# Nanobody mutations at the interface with archaeal eL20

The target is the archaeal large ribosomal subunit protein eL20.

Target sequence: MKAFEVSGQFIESHRKWQPFALEVAAADESAAKEKTLALMGSRHKVKRKNIQIVVVKSLRVEEVTDHAVRHMLEAKK

Starting nanobody, numbered sequentially along the chain: QVQLQESGGGLVQSGGSLRLSCAASRNISELFRMGWYRQAPGNQRELVASILFEDRIRYVDSVKGRFTISRDIAENTVYLQMNSLNPEDTAVYYCKGEEIRPYRVDEYWGKGTQVTVSS

Here is the predicted structure of the unmutated complex.
Amino acid sequence: MKAFEVSGQFIESHRKWQPFALEVAAADESAAKEKTLALMGSRHKVKRKNIQIVVVKSLRVEEVTDHAVRHMLEAKK
Amino acid sequence: QVQLQESGGGLVQSGGSLRLSCAASRNISELFRMGWYRQAPGNQRELVASILFEDRIRYVDSVKGRFTISRDIAENTVYLQMNSLNPEDTAVYYCKGEEIRPYRVDEYWGKGTQVTVSS
């Protein structure tokens, strides 16, 4: 289990593109992207076509700010 | 294009404080992330602190509790308050800005400001 920051842009109806950045725990970059698309859809009620992932950055545990992500990295899995 | 200019570096005794400033040529509310990096001689440039467009802040563990990053939108400036400095903090400190684009992130760097902490 690794930590990633997934960043990009999304668009809601009648709005211009807006940035996002999420921290996620995932096995690899592909899993991190899929988890991010699911989280963005749940939080912002946007479809995948309106979400553009621009960068996936691997994070060291010391860089992680999300408590749930840090907990997952520190727990034996 | 974004131009970044650091100031506030200098020589300070161990245990002392400095406040770094990074003035930007564009409205910093338009930047995806701003941050401070440092590079000591013989080392790679490393993250010190960053502040995201939604004010999510990161610190490297070695500066947590001692350094505080902040920004002032009205002054178009990002700050790094450095307290309890020790000789290991000696480095050139660089301001970085990131702008998100449809398929890339554009990065902007200042020229750097020297911080020297004497024992």

All structures here are computer models, and the binding outcomes are predicted from them rather than measured.

## The CDRs against the target's strands

Round 1 mutates binder Arg56 to Tyr and Pro102 to Leu. Arg56, in CDR2, forms a salt bridge with target Glu5, hydrogen-bonds to the Ala21 backbone and packs against Thr65; Pro102, in CDR3, grazes target Gln9 and Gln52. Our model suggests that the pair hinders recognition of the target. Leu102 makes a backbone hydrogen bond to target Gln52, but the pose shifts and Tyr56, uncharged and unable to replace the salt bridge, finds no steady partner.

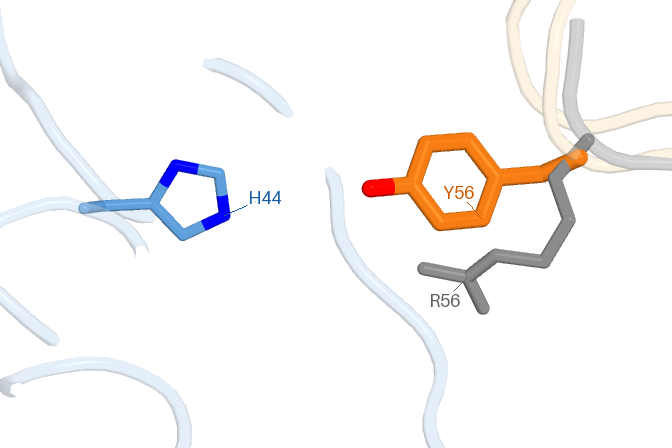
Arg56 to Tyr near target His44, with the old binder overlaid on the new pose (old side chain gray, new orange, target blue). Here and below, any dashes link polar atoms that lie close in one sampled model; the text goes by what most predictions agree on, which may be fewer bonds.

Round 2 changes CDR3 Ile100, which rests on target Ser7, Gly8, Gln9 and Val54, to Thr. Put simply, this is predicted to make the binder stick less tightly. Thr100 packs only against target Gln9, probably being too small and polar to cover the patch.

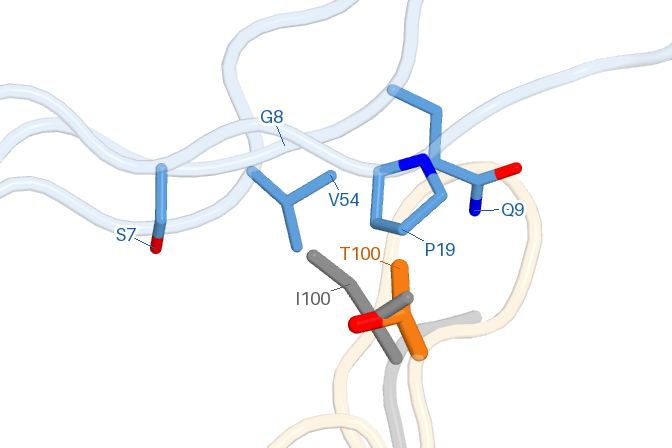
Ile100 to Thr, with target Ser7, Gly8, Gln9, Pro19 and Val54.

Round 3 combines CDR1 Phe32 to Tyr with CDR2 Phe53 to Trp. Phe32 lies against target Ser7, Pro19 and Ala21, and Phe53 against target Pro19 and Phe20. Swapped into the working design, these mutations impair predicted binding. Trp53 extends to target Ala21, but Tyr32 retains only target Ser7, suggesting that the larger rings fit poorly together.

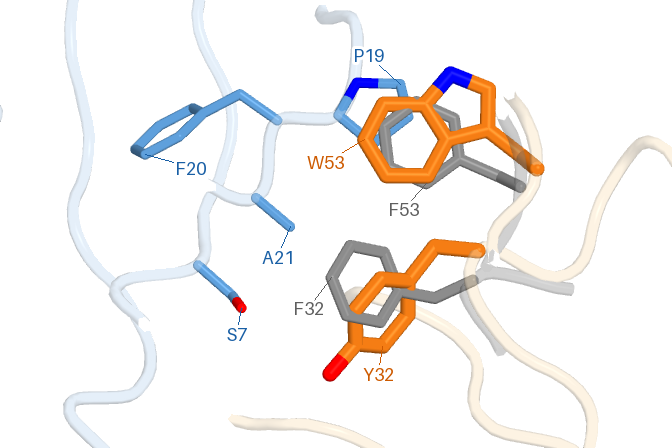
Phe32 to Tyr and Phe53 to Trp, with target Ser7, Pro19, Phe20 and Ala21.

Round 4 mutates the same residues flanking target Pro19, Phe32 and Phe53, both to Tyr. Our model suggests that this severely hinders recognition. No reliable pose emerges; the added hydroxyls may be hard to accommodate on this largely nonpolar patch.

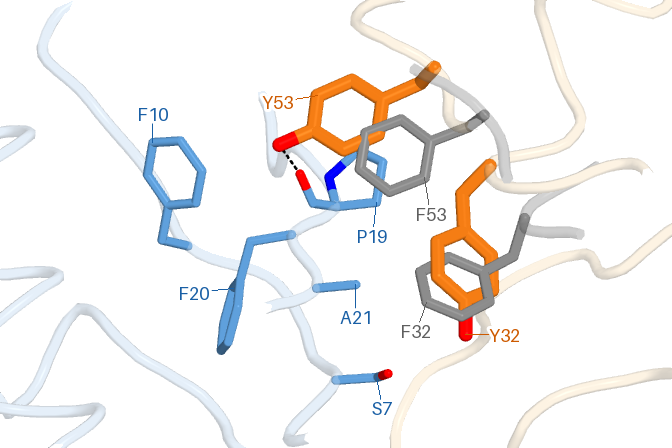
Phe32 and Phe53 to Tyr, with target Ser7, Phe10, Pro19, Phe20 and Ala21.

Round 5 changes Ile100 and Pro102 to Ala, trimming the side chains over the target's Ser7–Gln9 stretch and beside its Gln52. The binder is expected to stick far less tightly. Its placement becomes uncertain, plausibly through lost Ile100 packing, although the mutations are not separated.

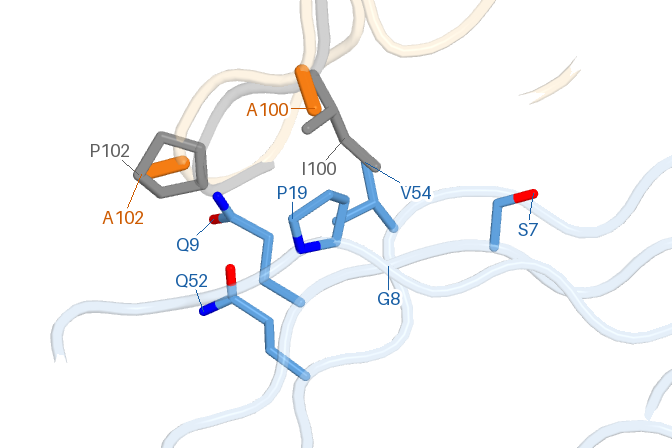
Ile100 and Pro102 to Ala, overlaid on the earlier pose, with target Ser7, Gly8, Gln9, Pro19, Gln52 and Val54.

Round 6 mutates Phe32, which covers target Ser7, Pro19 and Ala21, to Leu. In the working design, this impairs modelled binding. Leu32 only brushes the patch, so hydrophobicity without the broad ring seems insufficient.

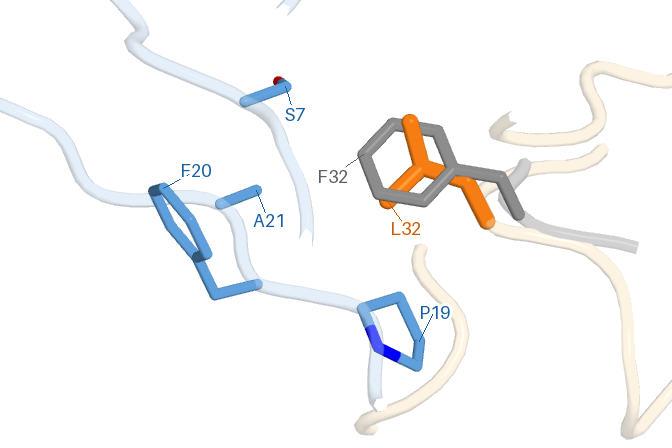
Phe32 to Leu, with target Ser7, Pro19, Phe20 and Ala21.

## Around target Trp17 and Val55

Round 7 tests Pro102 to Leu alone, at the light contact with target Gln9 and Gln52. Our model suggests that it enhances recognition, and it enters the working design. Leu102 packs against target Trp17 and Gln52, while binder Arg101 gains a backbone hydrogen bond to target Gln9. Leucine probably supplies both nonpolar reach and a freer backbone. This also implicates Tyr56 in the round 1 loss.

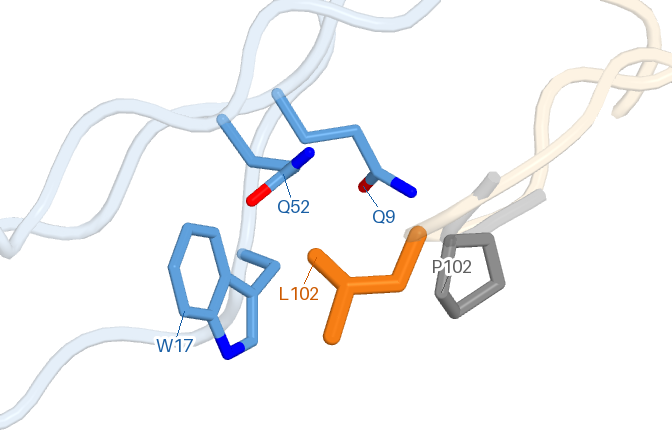
Pro102 to Leu, with target Gln9, Trp17 and Gln52.

Round 8 pairs CDR2 Asp55 to Gly with CDR3 Val105 to Leu. Asp55 has no steady partner, and Val105 now just skims target Val54 and Val55. Put simply, the binder is predicted to stick more tightly, and both mutations are kept. Leu105 packs against target Val55, while Gly55 makes no lasting contact and binder Arg56 loses its salt bridge to target Glu5. The longer nonpolar side chain may help, but neither mutation is isolated.

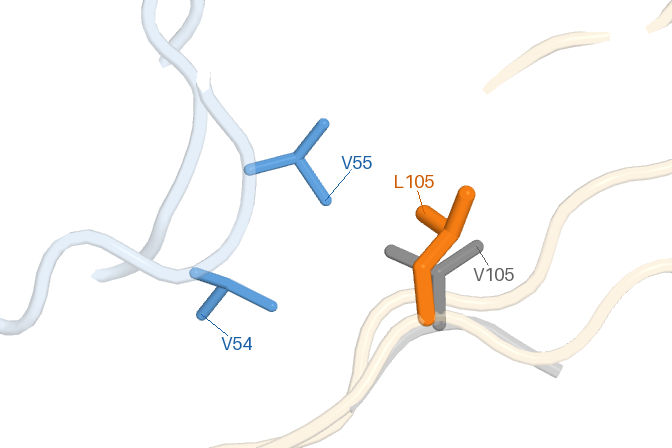
Val105 to Leu, with target Val54 and Val55.

## The Pro19 patch and CDR3

Round 9 changes Phe32 to Tyr and CDR3 Arg104 to Leu. Phe32 now packs against target Ser7, Pro19, Phe20 and Ala21, whereas Arg104 grazes target Val54. Swapped in together, they sharply impair predicted binding. Tyr32 hydrogen-bonds to target Glu5 and Ser7 but leaves the nonpolar residues, apparently a poor trade. Leu104 remains peripheral, and binder Arg101 loses its bond to target Gln9.

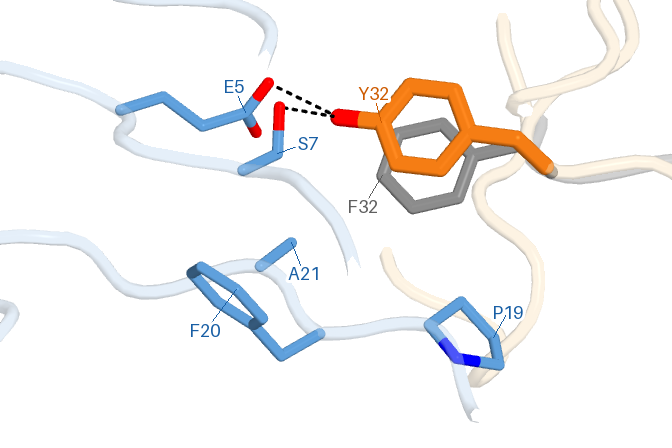
Phe32 to Tyr, with target Glu5, Ser7, Pro19, Phe20 and Ala21.

Round 10 mutates CDR2 Leu52, which contacts target Ala21, to His, and Phe53, on target Pro19 and Phe20, to Leu. Our model suggests that this greatly hinders recognition. The complex cannot be placed with confidence; added polarity and the loss of the phenyl ring could both contribute.

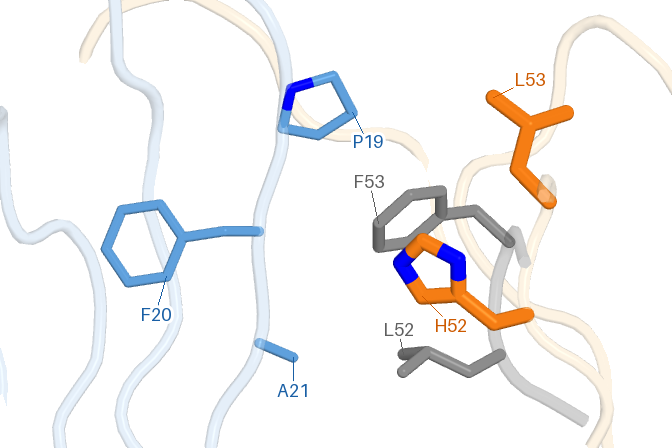
Leu52 to His and Phe53 to Leu, with target Pro19, Phe20 and Ala21.

Round 11 changes CDR1 Arg33 to His and Phe53 to Arg. Arg33 forms a salt bridge with target Glu5, close to the like-charged Lys57, and Phe53 covers target Pro19 and Phe20. The binder is expected to stick much less tightly. His33 barely reaches target Glu5 and Ala21, and Arg53 holds only target Pro19. Losing the salt bridge while putting charge on a nonpolar surface is the likely cost.

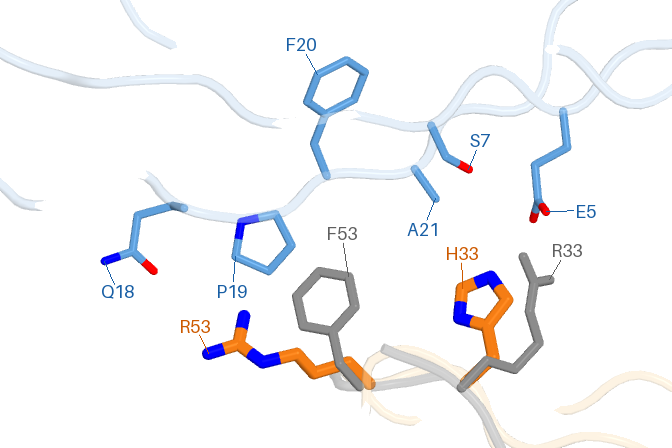
Arg33 to His and Phe53 to Arg, with target Glu5, Ser7, Gln18, Pro19, Phe20 and Ala21.

Round 12 reverts Leu102, packed against target Trp17 and Gln52, to Pro. Placed in the working design, the reversion impairs computed binding. The contact with target Trp17 and binder Arg101's bond to target Gln9 both disappear, supporting the reading of round 7.

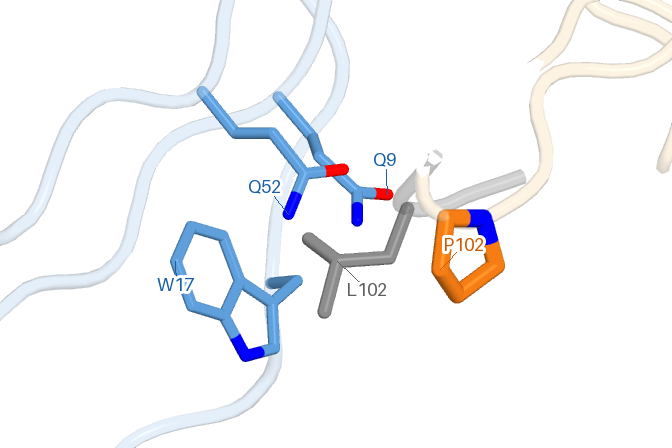
Leu102 to Pro, with target Gln9, Trp17 and Gln52.

## The helix at target Glu62 and Glu63

Round 13 mutates Glu54 to Asp and Arg58 to Val, both in CDR2. Glu54 has no steady contact. Arg58 forms salt bridges with target Glu5 and Glu23, sits near Lys57, hydrogen-bonds to the Glu63 backbone and packs against Glu63 and Thr65. Our model suggests that the pair enhances recognition, and both are carried forward. Asp54 stays uninvolved, while Val58 and framework Leu47 pack against target Glu63. Framework Val60 now packs against target Glu62, and framework Asp61 gains a backbone hydrogen bond to it. A compact residue at 58 may let the framework settle onto the helix, outweighing the lost salt bridges, though Asp54 could contribute.

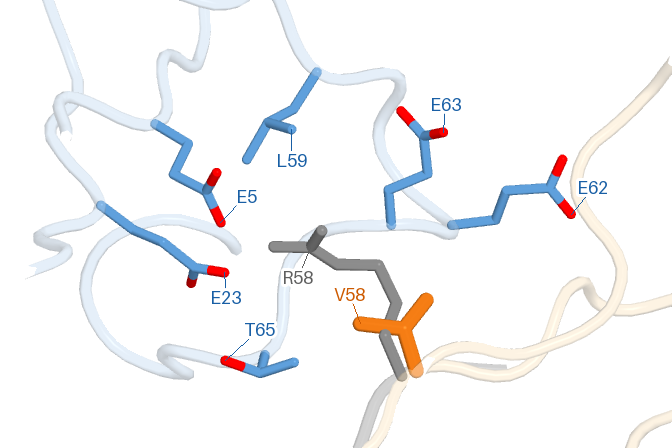
Arg58 to Val, with target Glu5, Glu23, Leu59, Glu62, Glu63 and Thr65.

Round 14 changes Val58, resting on target Glu63, to His. Put simply, this is predicted to make the binder stick less tightly. His58 packs against target Glu63 and Thr65, but the newly gained framework contacts vanish, perhaps because the ring holds the helix away.

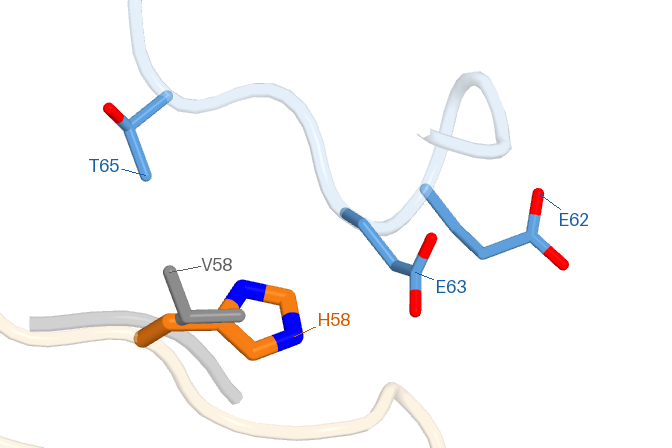
Val58 to His, with target Glu62, Glu63 and Thr65.

## The CDR1 and CDR3 contacts

Round 15 retries Phe32 to Leu, at the contact with target Ser7, Pro19 and Ala21. Swapped into the current working design, it strongly impairs predicted binding. Leu32 again makes only glancing contact, binder Ile100 loses its backbone bond to target Gln9, and Leu102 leaves target Trp17. The ring may therefore also help position CDR3.

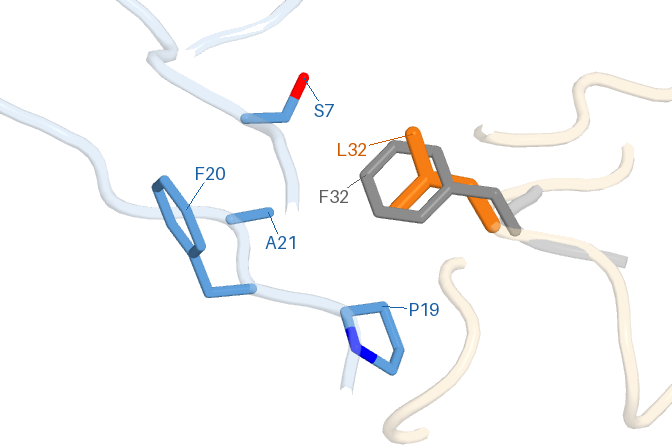
Phe32 to Leu, with target Ser7, Pro19, Phe20 and Ala21.

Round 16 mutates Val58, on target Glu63, to Asn, and Leu102, on target Trp17 and Gln52, to Arg. Our model suggests that this hinders recognition. Arg102 keeps target Trp17 and makes a backbone hydrogen bond to Gln9, but drops Gln52. Asn58 moves to target Thr65 and the round 13 framework contacts are lost, hinting that shape and nonpolar character matter at 58 as well as size.

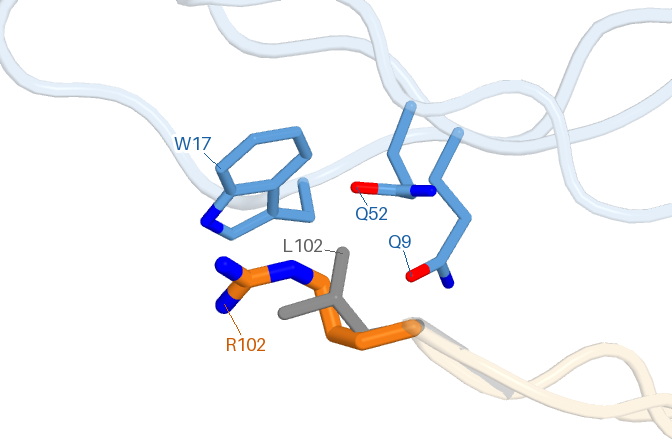
Leu102 to Arg, with target Gln9, Trp17 and Gln52.

Round 17 changes CDR3 Tyr103, which lies against target Gln52, to Ser. The binder is expected to stick about as tightly as before, and Tyr103 stays. Ser103 merely brushes target Val54, so the ring's contact seems dispensable.

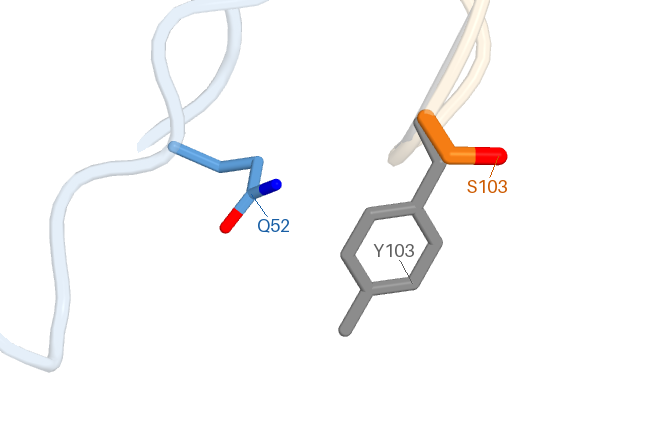
Tyr103 to Ser, with target Gln52.

Round 18 mutates Arg33, the partner of target Glu5, to Glu, and Arg56, bonded to the target's Ala21 backbone, to Val. Introduced together, they severely impair modelled binding. No dependable pose is found. Glu33 would presumably repel target Glu5, and valine's side chain cannot donate a hydrogen bond.

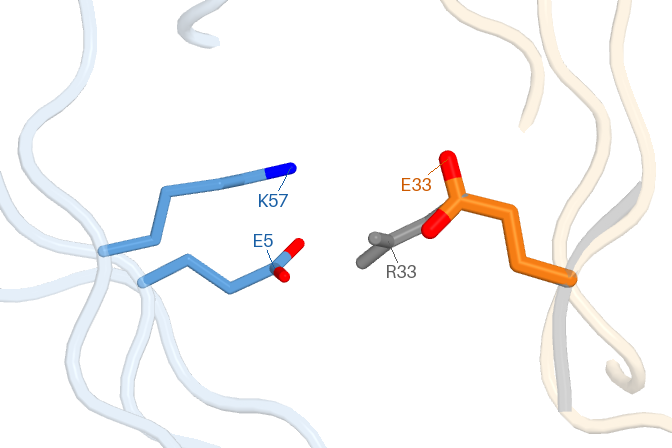
Arg33 to Glu, overlaid on the earlier pose, with target Glu5 and Lys57.

## The whole interface

The best design is that of round 13, carrying Glu54 to Asp, Asp55 to Gly, Arg58 to Val, Pro102 to Leu and Val105 to Leu. Its interface is modelled with confidence, and it is predicted to bind far better than the starting nanobody.

Final sequence: QVQLQESGGGLVQSGGSLRLSCAASRNISELFRMGWYRQAPGNQRELVASILFDGRIVYVDSVKGRFTISRDIAENTVYLQMNSLNPEDTAVYYCKGEEIRLYRLDEYWGKGTQVTVSS

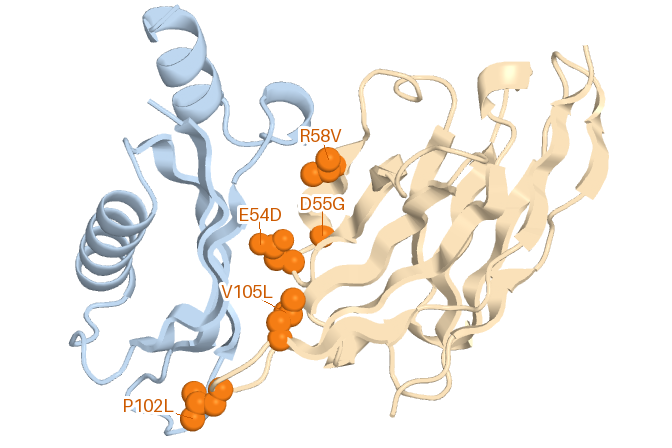
The final complex, with the target pale blue, the binder pale orange and the side chains that differ from the start as orange spheres.

The predictions favor nonpolar coverage of the target's strands: binder Phe32 and Phe53 around target Pro19, Ile100 over target Ser7, Gly8 and Val54, and Leu102 against target Trp17 and Gln52, with CDR3 backbone hydrogen bonds to target Gln9. They also favor compact, nonpolar Val58, with the framework resting on target Glu62 and Glu63. Arg33 facing target Glu5, Arg56 at the target's Ala21 backbone, and Leu105 on target Val55 appear useful, although these positions, like 53, were changed only in pairs. Position 103 tolerates a small side chain.

The predictions disfavor Leu or Tyr at 32, smaller residues at 100, Pro at 102, polar replacements for Val58, and combinations that remove Phe53 or Arg33. Extra salt bridges or hydrogen bonds do not appear worth the loss of close packing on this target.